# A nanobody against the sheet face of ribosomal protein bS6

A tyrosine on one strand of the target, small ribosomal subunit protein bS6, lay against all three CDR loops of the starting nanobody. Hydrophobic strand residues and several charged side chains made up much of the surrounding site.

Target sequence: MTNHNKYECVIILSEKMSEEEINKINNDLKNIFQNCGANNIVLDKKEKRKFAYPIKKLEYGYYLFYKFESPAETIDKIKESIKHNENILRSYFINYGRD

Starting nanobody: QVQLVESGGGLVQPGGSLRLSCAASGSSFSRLLMGWYRQAPGKQRELVAHIMDFGGTSYADSVKGRFTISRDNAKNTVYLQMNSLKPEDTAVYYCNELEVWLYDGDESRRSGGGSWGQGTQVTVSS

The predicted pose of the binder on its target:
Amino acid sequence: MTNHNKYECVIILSEKMSEEEINKINNDLKNIFQNCGANNIVLDKKEKRKFAYPIKKLEYGYYLFYKFESPAETIDKIKESIKHNENILRSYFINYGRD
Amino acid sequence: QVQLVESGGGLVQPGGSLRLSCAASGSSFSRLLMGWYRQAPGKQRELVAHIMDFGGTSYADSVKGRFTISRDNAKNTVYLQMNSLKPEDTAVYYCNELEVWLYDGDESRRSGGGSWGQGTQVTVSS
């Protein structure tokens, strides 16, 4: 049987993005997660935070914290789908374990 | 390599509070993603909370609103403030570098999950 884990994906965006642009990326990411096999997708929080050191000359970024449930293979599919997105400065995937 | 020592566990009543500490050795602490994990008898170790090098925090659903992770990079220390404790929070608590799949541009890597310390026991019972 396929095992589902609780995952978190943290997406870091440029502080220079407008709220409108962030909303578009949010919608795009939720669709990507769903199409790759994620369920119960939630944007848990969005926070603007100062970096410990500049990333691409930026001092701040928007952190989008997504939680979802999926099989482990979904993570690689999501990674491949977003790897060329120039608006994403960095992403992290964290495994919280089984439901 | 960083060495980590957990402390601050104990026996508390339901509804009580404890503050766990995780002292690290090493000059690169401020760049680490750090996590608190717990393991109850007969169960797998599970991630409870994490804190990013840039300060972002996140929590397992079972502890959200009750636990707060923080860090003091000057003291090379990570903390877990645990409030409103429940019997199901009973476990050995461990800190470690957060296990992640990181992507920045076209490069991805897996990190974290190094050697585990002895942990600190938290017991919540009436």
């Amino acid at each position: 049987m396929t095992n589902h884990n609780k995952y978190e994906c943290v997406i870091i965006l440029s502080e220079k993005m407008s709220e409108e642009e962030i909303n578009k990326i949010n919608n795009d990411l939720k669709n990507i997660f769903q199409n790759c096999g994620a369920n119960n997708i939630v944007l848990d929080k969005k926070e603007k935070r100062k970096f410990a050191y500049p990333i691409k000359k930026l001092e701040y970024g928007y952190y989008l914290f997504y939680k979802f449930e999926s099989p482990a293979e979904t993570i690689d599919k999501i990674k491949e789908s977003i790897k060329h997105n120039e608006n994403i400065l960095r992403s992290y995937f964290i495994n919280y374990g089984r439901d | 390599q960083v060495q980590l020592v957990e402390s601050g566990g104990g026996l508390v009543q339901p509804g009580g509070s404890l503050r766990l500490s995780c002292a690290a050795s090493g000059s690169s602490f401020s760049r680490l993603l750090m996590g608190w994990y717990r393991q109850a008898p007969g169960k797998q170790r599970e991630l409870v909370a994490h804190i990013m090098d840039f300060g972002g925090t996140s929590y397992a659903d079972s502890v959200k609103g009750r636990f707060t992770i923080s860090r003091d990079n000057a003291k090379n220390t990570v903390y877990l403030q645990m409030n409103s404790l429940k019997p199901e929070d009973t476990a050995v608590y461990y800190c470690n570098e957060l296990e992640v799949w990181l992507y920045d541009g076209d490069e991805s890597r897996r990190s974290g999950g190094g050697s585990w310390g002895q942990g600190t026991q938290v017991t919540v019972s009436s």

All structures and effects were computed rather than measured, with each effect reflecting how a structure prediction model rated the interface. Numbering is sequential along each chain and follows no antibody scheme. Each mutant was compared with its parent, the best design up to that point.

The central tyrosine, target Tyr92, initially touched binder Leu33, Met52 and Leu102. CDR3 paired its backbone with target Ser91 and Phe93, while CDR2 formed hydrogen bonds to target Glu8, Lys45 and Lys67.

## The CDR3 strand pairing and the CDR2 face

Y103L, in CDR3, improved predicted binding. The tyrosine had rested on target Lys83 and hydrogen-bonded to its backbone. Leucine gave up that bond but kept the backbone pairing with target Ser91 and lay against Lys79, Ile82 and Lys83. An isoleucine flanked by lysine stems probably suited an aliphatic partner. Binder Asp106 also gained a hydrogen bond to target His84, and the mutation was carried forward.

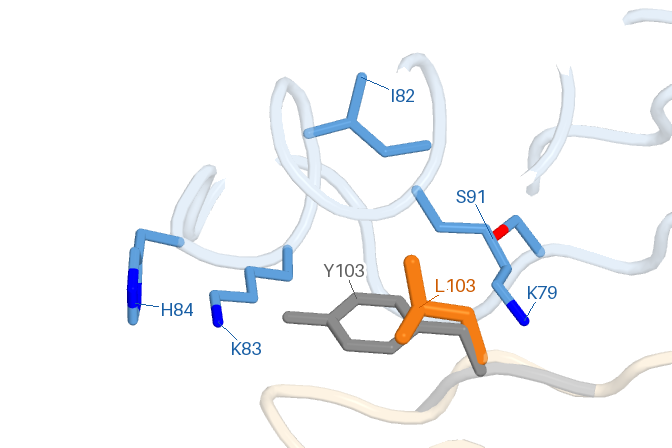
Y103L beside target Lys79, Ile82, Lys83, His84 and Ser91, with the old side chain gray, the new one orange and target residues blue. In every panel, a dashed line is a polar contact in that particular model; the text follows the consensus of the predictions, so the two can differ.

T57F+W101T+G113P gave a predicted gain and became the parent. In CDR2, Phe57 kept the backbone hydrogen bond to target Lys45 and added contact with Arg49, a plausible partner for an aromatic ring. In CDR3, Thr101 preserved the pairing with target Phe93 and touched Lys79, while position 113 had no persistent target contact before or after. Binder Ser30 also engaged target Tyr53. No single mutation could be credited.

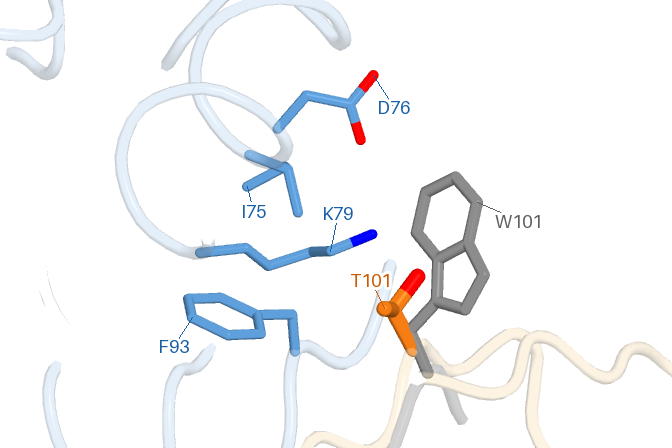
W101T with target Ile75, Asp76, Lys79 and Phe93.

Predicted affinity was much lower for M52A+L102E+S108T. Binder Met52 had spanned target Val10, Tyr63, Phe65 and Tyr92, whereas alanine only grazed Tyr92. In CDR3, Glu102 added a salt bridge to target Arg90, and Thr108 touched target Lys79 without the serine's hydrogen bond. Uncovering the hydrophobic patch was a plausible cause, although the three effects were not separated.

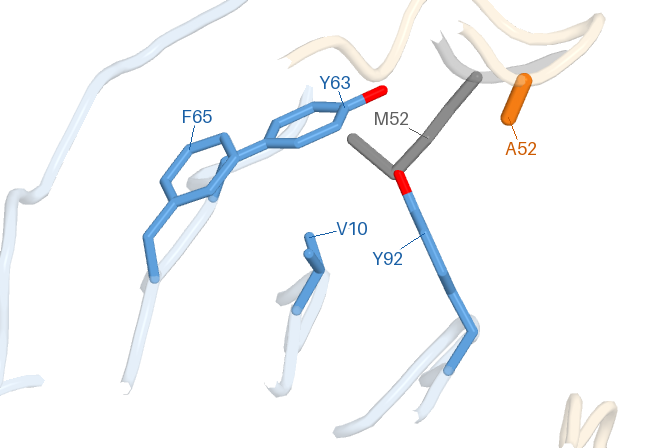
M52A with target Val10, Tyr63, Phe65 and Tyr92.

## The loop glycines and CDR1

G105L caused a large predicted loss. This CDR3 glycine had only brushed target Lys83. Leucine reached target Lys56 instead, and binder Leu103 lost its packing against target Ser91, suggesting that the side chain disturbed the loop. Binder Ser30 also parted from target Tyr53.

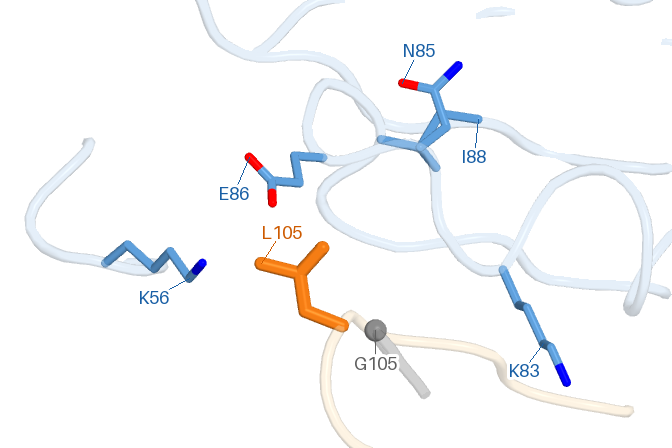
G105L with target Lys56, Lys83, Asn85, Glu86 and Ile88.

With G56R, in CDR2, the modelled interface deteriorated sharply. Glycine had sat lightly against target Arg49 and Tyr63; arginine formed salt bridges with target Glu8 and Asp44 and touched Phe65. However, binder His50 lost target Ile94, and binder Met52 lost target Tyr63. Accommodating the long side chain may have cost more than the charge pairs returned.

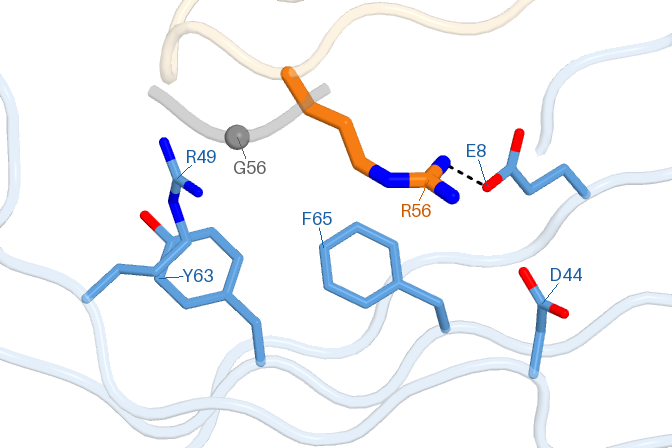
G56R with target Glu8, Asp44, Arg49, Tyr63 and Phe65.

L33G left predicted binding essentially unchanged. It removed the CDR1 contact with target Tyr92, but binder Phe54 gained contacts with that ring and with target Tyr63, perhaps compensating. The link between binder Ser30 and target Tyr53 disappeared here too, so its loss alone was a poor explanation for declines elsewhere.

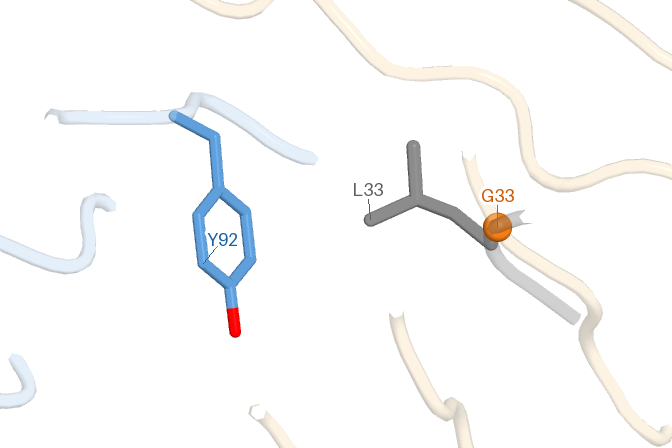
L33G with target Tyr92.

G55D was expected to reduce affinity. The CDR2 glycine had skirted target Arg49, Ala52 and Tyr63. Aspartate made a backbone hydrogen bond to that arginine but no salt bridge, and binder Met52 lost target Tyr63. The loop may have preferred glycine's backbone freedom.

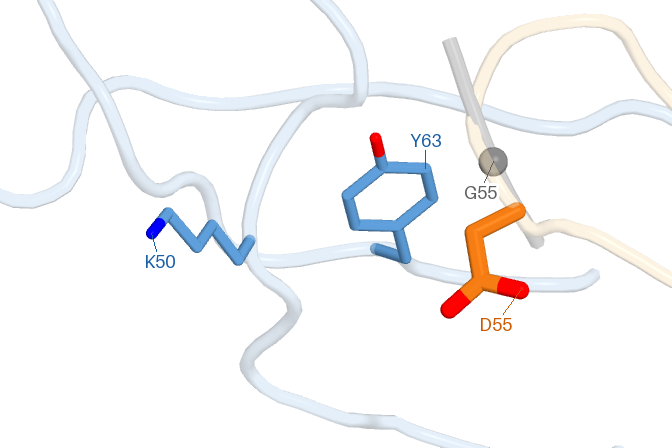
G55D with target Lys50 and Tyr63.

## The strand edge and flanking loops

T101L made little difference to predicted affinity. Like threonine, leucine touched target Lys79 and Phe93 and paired with the Phe93 backbone, an interaction that needs no particular side chain. Binder Ser108 lost its hydrogen bond to target Lys79, possibly offset because binder Arg110 no longer sat near that like charge.

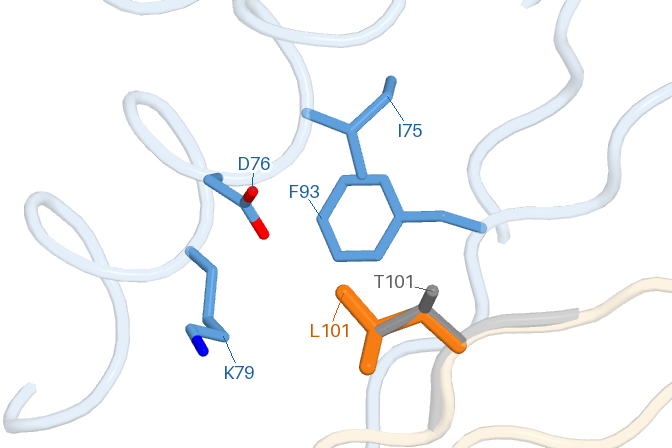
T101L with target Ile75, Asp76, Lys79 and Phe93.

F57T+S58N+T101W reduced predicted binding. The two reversions preserved their backbone bonds but removed contacts with target Arg49 and Lys79, respectively. Binder Asn58 kept the serine's hydrogen bond to target Glu8 and added one to Asp44, but no longer touched Phe65. The result fitted the earlier gain with binder Phe57 and Thr101, without isolating either.

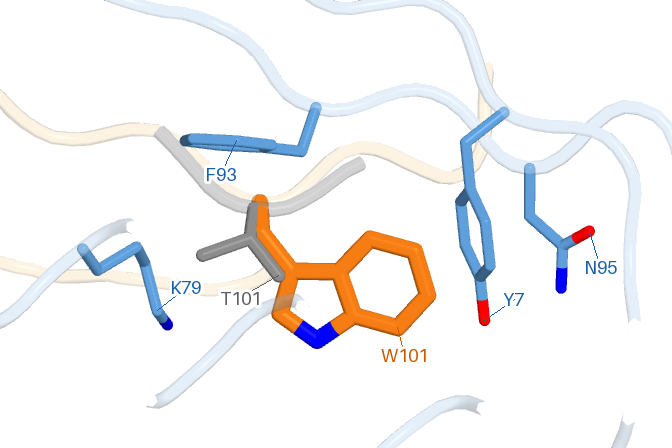
T101W with target Tyr7, Lys79, Phe93 and Asn95.

For G105Y, predicted affinity was lower. Where glycine had scarcely met target Lys83, tyrosine lay against target His84 and Glu86. As with leucine here, binder Leu103 lost packing against target Ser91. Both bulky replacements thus seemed to gain peripheral contacts at the expense of the paired strand's fit.

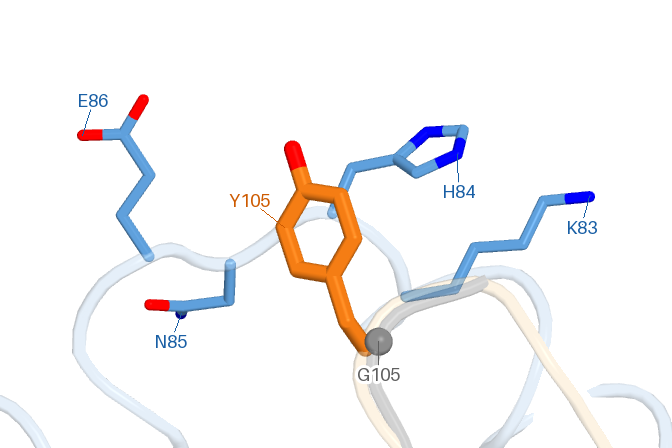
G105Y with target Lys83, His84, Asn85 and Glu86.

G56L produced a predicted loss. Leucine pressed against target Arg49, Tyr63 and Phe65, making fuller contact than glycine had, but binder Met52 again lost target Tyr63. Since charged and hydrophobic replacements both fared poorly, the constraint was probably space or backbone shape.

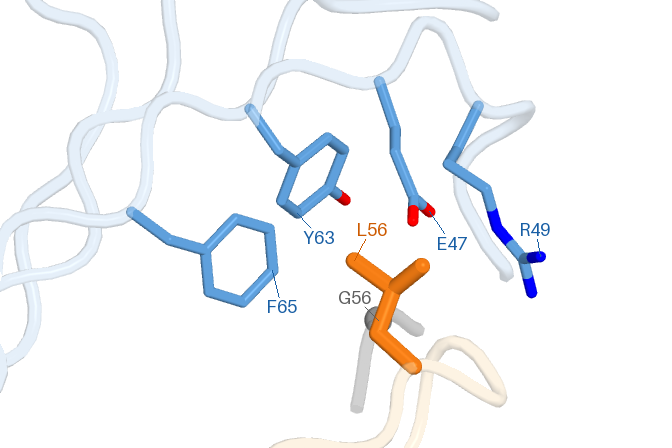
G56L with target Glu47, Arg49, Tyr63 and Phe65.

## CDR2 around target Arg90 and Tyr92

Predicted binding was about the same with F54D. Phenylalanine had rested on target Tyr53, Ile55 and Arg90. Aspartate kept the backbone pairing with target Ala52, formed a salt bridge to Arg90 and hydrogen-bonded to Tyr63 and Tyr92. This mixed aromatic and basic surface apparently accepted either ring packing or polar bonds. The parent retained Phe54.

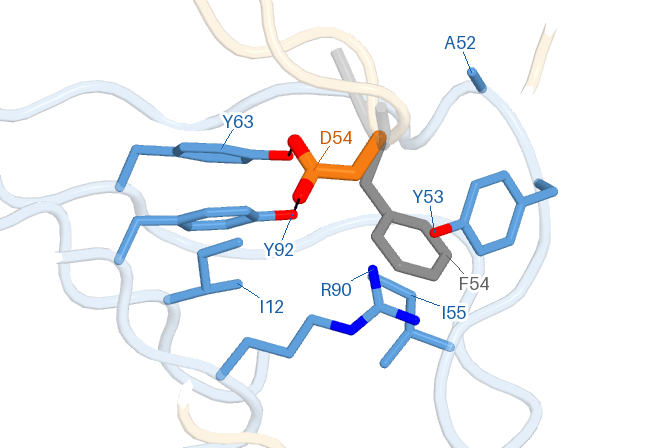
F54D with target Ala52, Tyr53, Ile55, Tyr63, Arg90 and Tyr92.

With M52L, the modelled interface improved, and the mutation was kept. Leucine retained methionine's contacts with target Val10 and Tyr92 but not those with Tyr63 and Phe65. Elsewhere, binder Phe54 gained target Phe51, binder Thr101 gained target Ile75, and binder His50 exchanged its hydrogen bond to target Glu8 for packing. The more compact, less flexible side chain may have let its neighbours settle better.

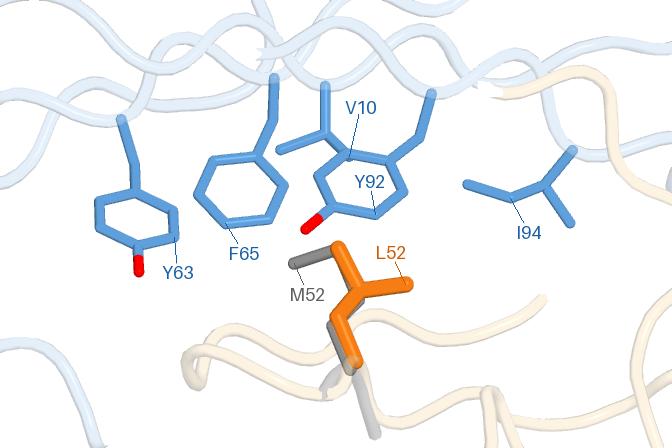
M52L with target Val10, Tyr63, Phe65, Tyr92 and Ile94.

D53G was expected to reduce affinity greatly. Binder Asp53 had formed a salt bridge with target Arg90 and a hydrogen bond with target Tyr92. Glycine lost both and made only glancing contact with target Ala52 and Tyr53. The carboxylate likely anchored CDR2, although added loop flexibility could also have contributed.

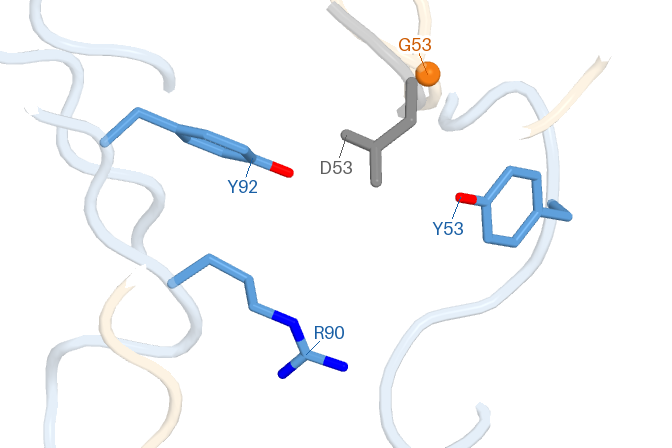
D53G with target Tyr53, Arg90 and Tyr92.

L52F lowered predicted affinity. The ring kept leucine's contacts and added target Phe65 and Ile94, but binder Phe54 lost its backbone bond to target Ala52 and its contact with target Tyr53. The extra bulk may have displaced the adjoining turn.

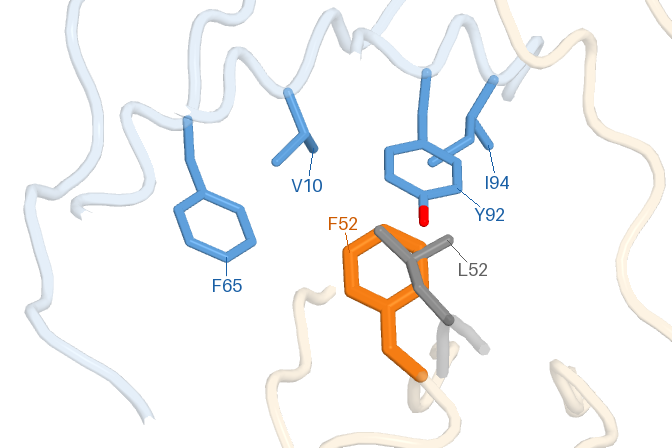
L52F with target Val10, Phe65, Tyr92 and Ile94.

L52I+V100F+L102D brought no clear predicted gain or loss and was not adopted. Each position shed one target contact: Val10 for binder Ile52, Tyr92 for binder Phe100 and Arg90 for binder Asp102. Binder Thr101 gained a hydrogen bond to target Lys79, but the contacts did not readily explain the tolerance.

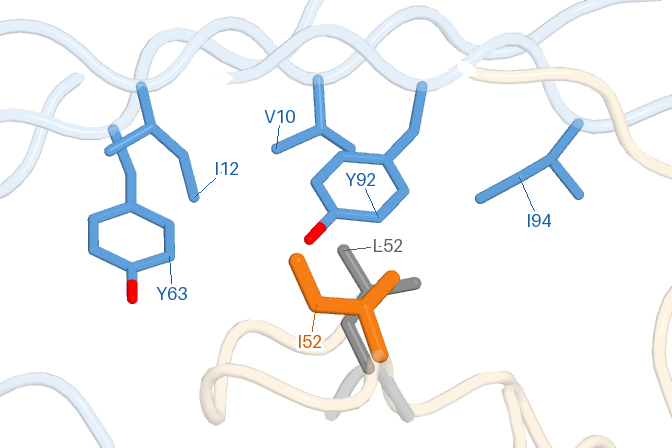
L52I with target Val10, Ile12, Tyr63, Tyr92 and Ile94.

After L52Y, predicted binding was reduced. Tyrosine kept leucine's partners, reached target Ile94 and hydrogen-bonded to target Glu8. Meanwhile, binder His50 lost target Ile94, and binder Phe54 lost target Phe51. As with phenylalanine, an aromatic ring here appeared to crowd its neighbours.

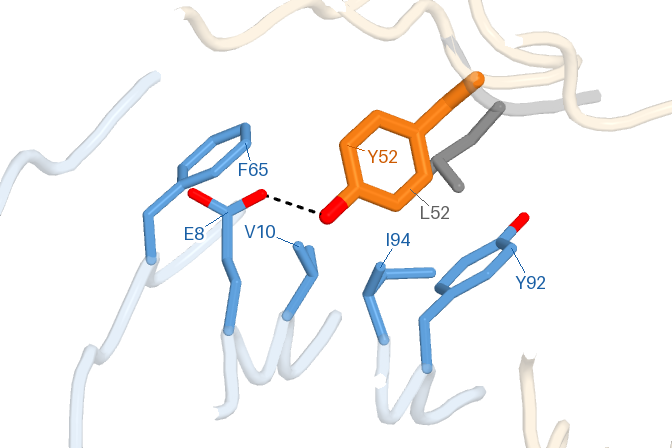
L52Y with target Glu8, Val10, Phe65, Tyr92 and Ile94.

## The whole interface

The best design carried M52L+T57F+W101T+Y103L+G113P. Its predicted affinity was much higher than that of the starting nanobody, and its interface was modelled with confidence.

Final sequence: QVQLVESGGGLVQPGGSLRLSCAASGSSFSRLLMGWYRQAPGKQRELVAHILDFGGFSYADSVKGRFTISRDNAKNTVYLQMNSLKPEDTAVYYCNELEVTLLDGDESRRSGPGSWGQGTQVTVSS

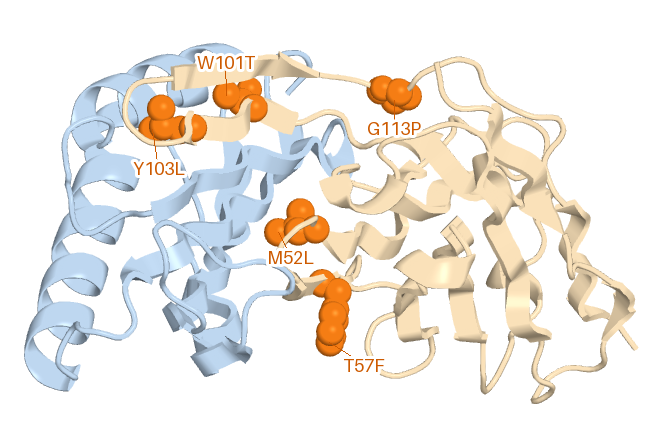
The final complex, with the target pale blue, the binder pale orange and side chains that differ from the start as orange spheres.

The predictions favored a binder that paired CDR3 with the target's strand edge and covered the adjacent face with CDR2. Binder positions 99, 101 and 103 made backbone bonds to target Asn95, Phe93 and Ser91. Leucine was preferred to tyrosine at 103, beside target Ile82, while threonine and leucine served about equally at 101.

In CDR2, the predictions favored a medium-sized aliphatic residue at 52, with leucine over target Val10 and Tyr92, and an aspartate at 53 to engage target Arg90 and Tyr92. Binder Phe57 was supported only in combination with other mutations. Binder position 54 accepted phenylalanine or aspartate, and the CDR1 side chain at 33 was dispensable.

The binder changes to avoid were aromatic rings at 52, removal of the Asp53 side chain, the combination M52A+L102E+S108T, and the tested replacements of Gly55, Gly56 and Gly105. Several of these made new contacts yet lowered predicted affinity, apparently because they unsettled the contacts around them.